The target was the sulfur carrier subunit of molybdopterin synthase from a Planctomycetaceae bacterium. Its binding site combined hydrophobic strand residues with neighboring loops and a short helical stretch, and the binder was a 118-residue nanobody.

Target sequence: MVTIRLPESLAKYCGGRRDQQVGVGTVAAAIDELVDSFPDIGSRVLDESGRLRVHLMVLCNDQAVRPGDFETQELVDGDELSLLFLAGGG

Starting nanobody: EVQLVESGGGLVQPGGSLRLSCAASGYTGIILIAGWYRQAPGKGREFVAAINIDGDTEYADSVKGRFTISRDNSKNTVYLQMNSLRAEDTAVYYCAALIELGTVRNYWGQGTQVTVSS

Residues are numbered sequentially along each chain, without an antibody scheme. Target M57, L59, L84 and L86 offered a nonpolar surface, flanked by the R53–V54–H55 loop and the segment from A64 to G68. All structures and binding effects here are computed estimates that await experimental confirmation. Each design was made from the best one so far, called the template.

The first design was I51G+N106Y. Binder I51 in CDR2 only grazed target V54, while N106 in CDR3 hydrogen-bonded to the backbone of target F85 and L86. Predicted affinity was lower than the template's. Y106 kept the F85 bond and lay against L84, L86, A87 and G88, but the L86 bond disappeared, as did one between binder E58 and target H55. The added packing may not have repaid these losses, though either substitution could have been responsible.

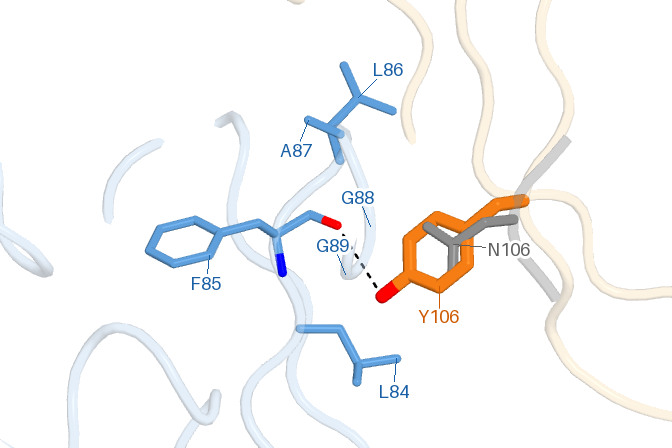
N106Y beside target L84 to G89, with the old side chain gray, the new one orange and target residues blue. Each close-up shows one of several predicted models, with close polar atoms joined by dashes; the text follows the consensus of the predictions, so the two can differ.

In A50Q+L98S, the CDR2 alanine had rested against target H55 and the CDR3 leucine against target L86. The computed verdict was greatly reduced binding. The nanobody could not be placed reliably, so its contacts were unknown. Glutamine may have crowded H55, or serine may have removed nonpolar cover from L86.

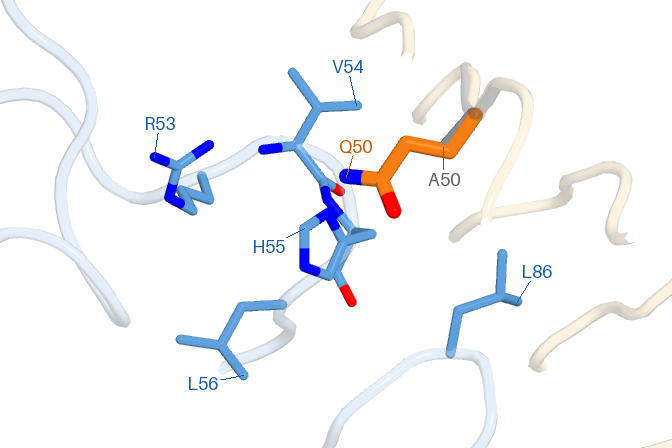
A50Q laid onto the template's pose, near target V54, H55 and L86.

The binder was next altered by D56N+E100R. D56 in CDR2 had formed a salt bridge with target R51, and E100 in CDR3 had brushed target Q63 and A64. The modelled grip loosened. R100 hydrogen-bonded to Q63, but neutral N56 lost the salt bridge, and binder E58 lost its bond to target H55. The losses probably outweighed the gain.

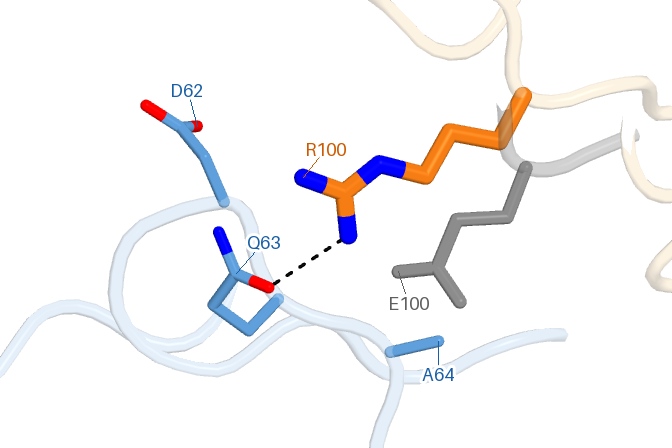
E100R beside target D62, Q63 and A64.

T57P replaced a CDR2 threonine that scarcely reached target V54. Predicted affinity seemed about the same, and the template was retained. Proline was equally peripheral, and the backbone apparently tolerated its rigid ring.

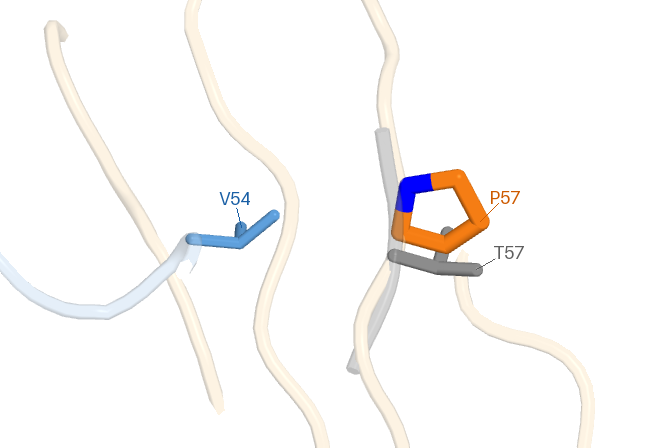
T57P near target V54.

A97P changed a CDR3 alanine in marginal contact with target L86. The prediction was much weaker binding. P97 made no lasting contact, its neighbors A96 and L98 both left L86, and the E58 bond to target H55 was lost. Proline restricts the backbone and lacks an amide hydrogen, so it may have distorted the segment that presented those neighbors.

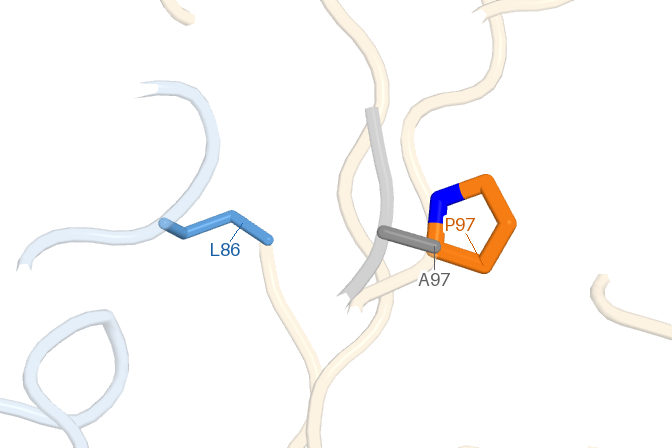
A97P near target L86.

I33V shortened a CDR1 side chain that lay against target H55, L56, M57 and L86. The computed grip stayed about as it was, and the substitution was not adopted. Valine retained M57 and L86, suggesting that the extra reach of isoleucine added little.

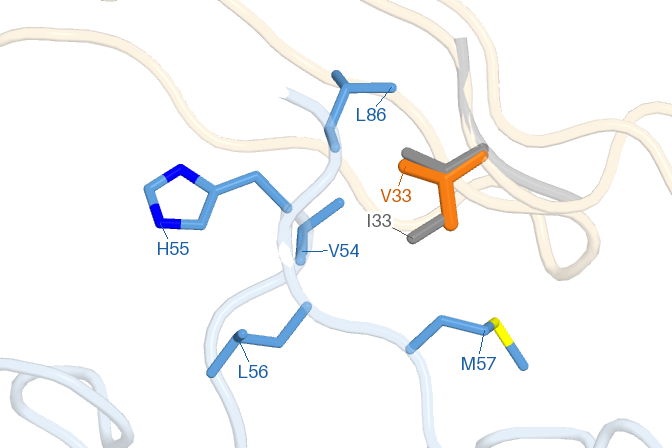
I33V among target H55, L56, M57 and L86.

L98I rearranged the CDR3 side chain that rested on target L86. Predicted affinity was higher, and this design became the template. I98 reached target M57 as well as L86, although binder I33 drew away from target L56. Since leucine and isoleucine are isomers, the benefit probably came from a shape better fitted to this nonpolar patch.

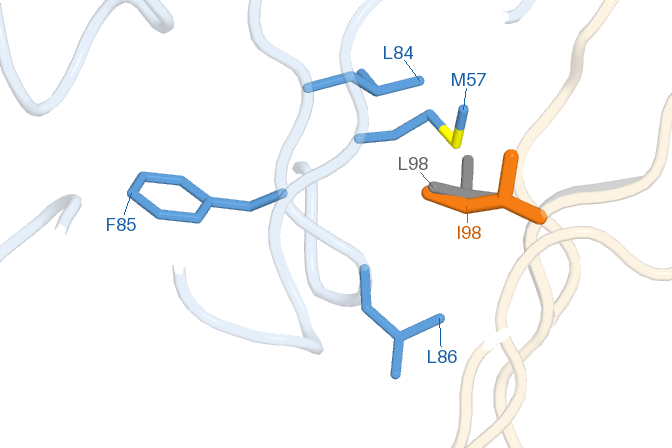
L98I beside target M57, L84, F85 and L86.

N106Y was then tested alone, replacing the asparagine that bonded to the backbone of target F85 and L86. The computed verdict was reduced binding. Tyrosine touched target L84 and G88 but made neither bond. Exposed backbone appeared to suit a small amide better than a large ring, in agreement with the first design.

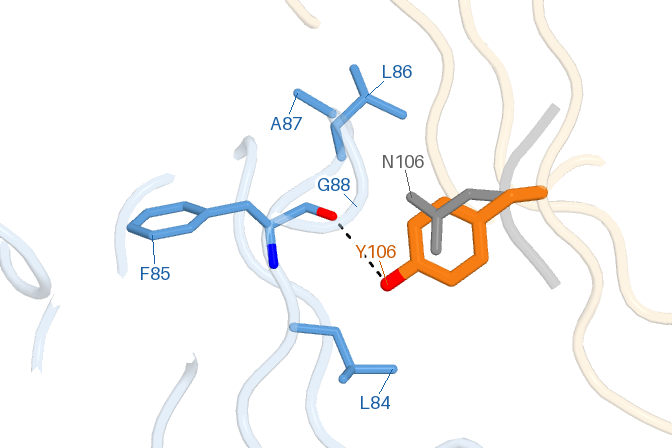
N106Y beside target L84 to G88.

E58D shortened a CDR2 glutamate that formed a salt bridge with target R53, lay against V54, and hydrogen-bonded to the V54 backbone and to H55. The predicted hold weakened. Aspartate kept the salt bridge and the packing but lost the hydrogen bonds, and binder Y37 lost a bond to the backbone of target A87. Charge alone seemed insufficient without the reach of glutamate.

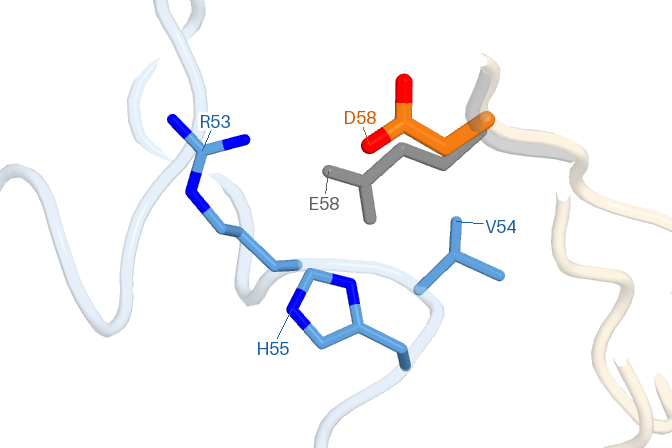
E58D beside target R53, V54 and H55.

L32Y enlarged a CDR1 residue that touched target M57 and A64. Predicted affinity fell below the template's. Tyrosine kept those contacts, reached P67 and hydrogen-bonded to the backbone of V65 and R66, while binder V104 shifted from target L59 to M57. These richer contacts did not readily explain the decline.

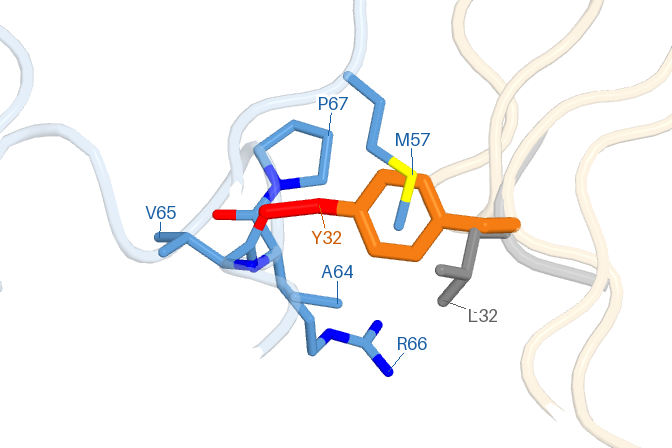
L32Y beside target M57 and A64 to P67.

In I30Y+N52I, I30 of CDR1 had made no persistent contact, whereas N52 of CDR2 had sat against target V54 and P67. The verdict was sharply reduced binding in the model. No dependable arrangement of the complex emerged. A branched isoleucine may have fitted poorly where asparagine had been, but the tyrosine could also have disturbed CDR1.

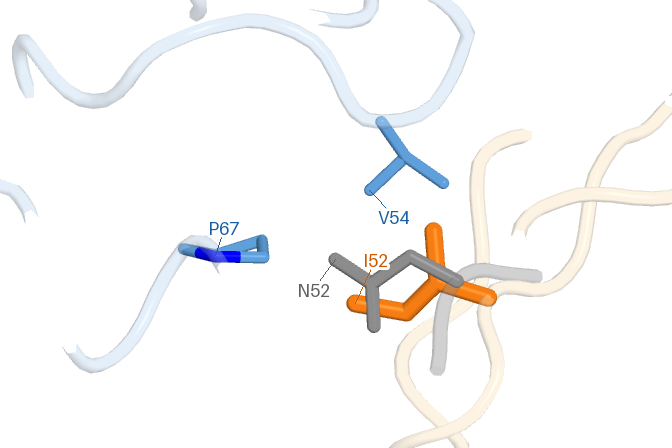
N52I near target V54 and P67.

G35L added a side chain at a CDR1 glycine that lay just within reach of target L86. The predicted grip loosened greatly. The binding geometry was again uncertain, leaving only the conjecture that the forked side chain of leucine did not fit the available space.

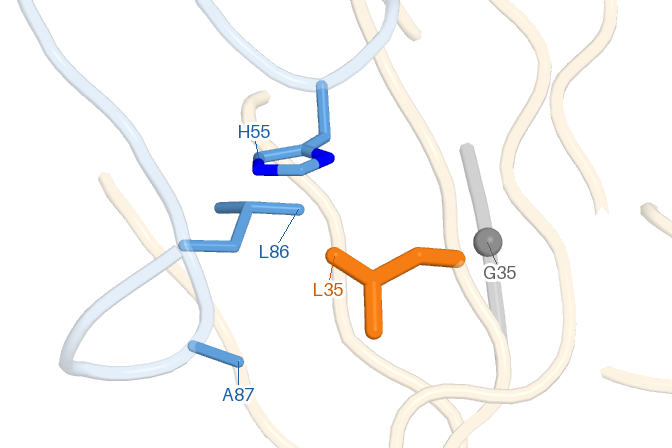
G35L near target H55, L86 and A87.

E58D+I98L changed both the glutamate that engaged target R53, V54 and H55 and the isoleucine that spanned target M57 and L86. Computed affinity was lower than the template's. D58 again lacked the hydrogen bonds, L98 no longer reached M57, and binder N52 left target P67. Both substitutions probably contributed, since each residue had been the poorer choice when compared singly.

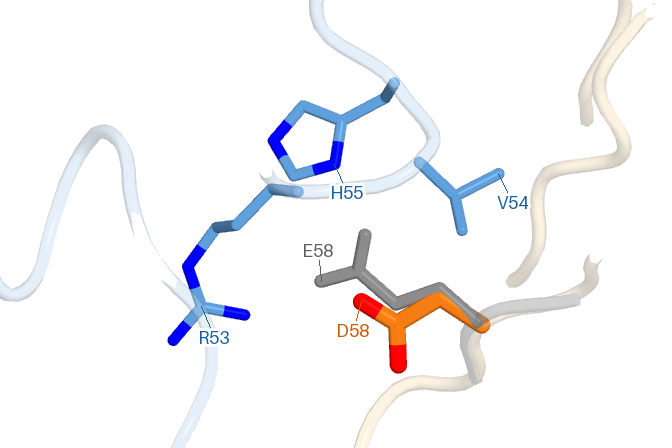
E58D, as paired with I98L, beside target R53, V54 and H55.

I51L exchanged the CDR2 isoleucine that skimmed target V54. The prediction was essentially unchanged binding, and the template stood. Leucine made the same faint contact, and presumably served as well as isoleucine within the nanobody's own fold.

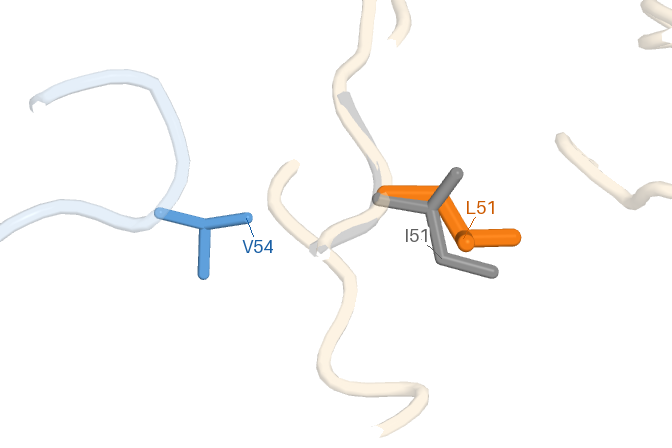
I51L near target V54.

The binder was altered by G35M+I98Y, at the glycine near target L86 and the isoleucine on target M57 and L86. Its predicted grip tightened, and the design became the template. M35 lay against H55 and L86, while Y98 covered M57, L84 and L86. Binder N106 and W108 also came to rest on L86, although I33 left it and Y37 lost its contacts with target A87. Fuller enclosure of the nonpolar patch was a likely cause. Flexible, unbranched methionine may have fitted where leucine had not, but neither substitution was tested alone, so the credit belonged to the pair.

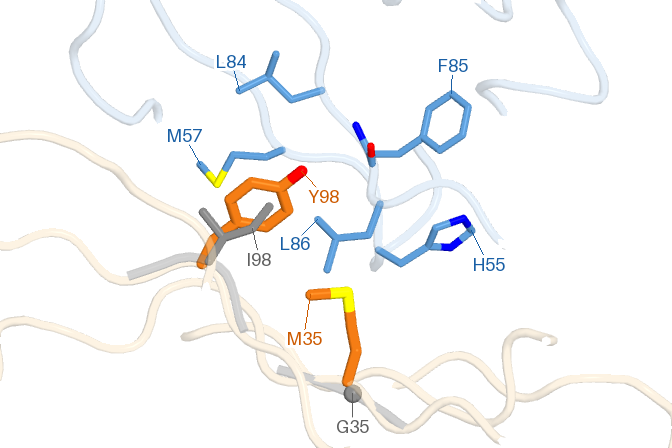
G35M+I98Y among target H55, M57, L84, F85 and L86.

I51Q+Y98M replaced the isoleucine at the fringe of target V54 and the tyrosine covering target M57, L84 and L86. Predicted affinity was far lower. M98 kept those partners and added F85, while Q51 remained peripheral, so the contacts did not account for the drop. A polar residue at 51 may have unsettled the fold, or methionine may have been a poor replacement for the rigid ring.

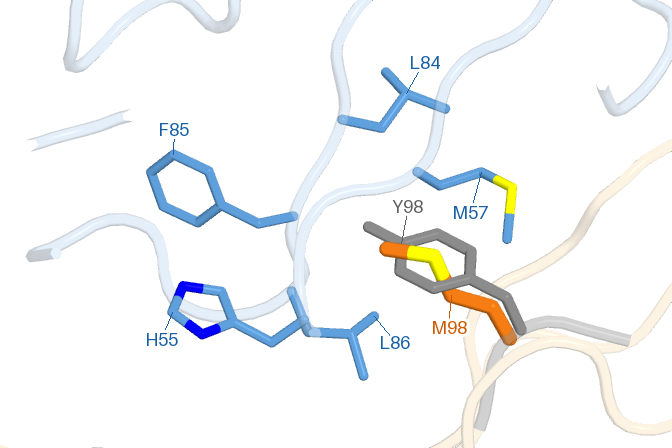
Y98M among target H55, M57, L84, F85 and L86.

The best design overall carried G35M+L98Y relative to the start. It was predicted to bind better than the starting nanobody, with moderate confidence in the modelled interface.

Final nanobody: EVQLVESGGGLVQPGGSLRLSCAASGYTGIILIAMWYRQAPGKGREFVAAINIDGDTEYADSVKGRFTISRDNSKNTVYLQMNSLRAEDTAVYYCAAYIELGTVRNYWGQGTQVTVSS

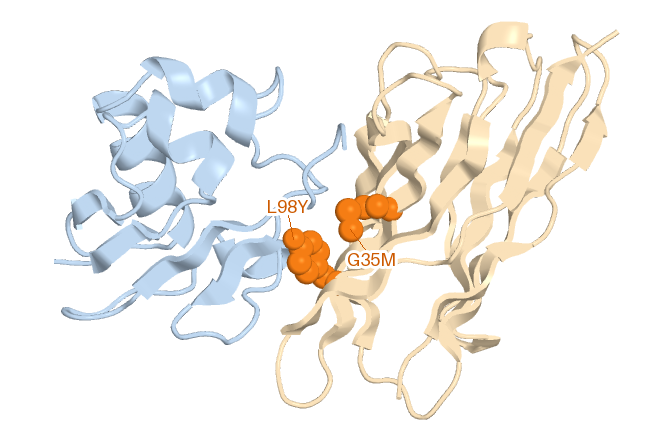
The final complex, with the target pale blue, the binder pale orange and side chains that differ from the start as orange spheres.

The predictions favored a binder that enclosed target L86 and covered M57 and L84 with well-fitted nonpolar or aromatic side chains. Binder M35 and Y98 together did this best, supported by I33, Y37, V104 and W108. At the target's R53–H55 loop they favored glutamate at binder position 58, for its length as well as its charge. Leucine was preferred to tyrosine at 32, and asparagine to tyrosine at 106, whereas valine at 33, leucine at 51 and proline at 57 were tolerated.

The predictions argued against proline at 97, leucine at 35 and aspartate at 58. They also disfavored A50Q+L98S, I30Y+N52I, D56N+E100R and the pairs that placed glycine or glutamine at 51, although the individual culprits were not isolated. Across this site, the shape and reach of a side chain appeared to matter more than simply adding contacts.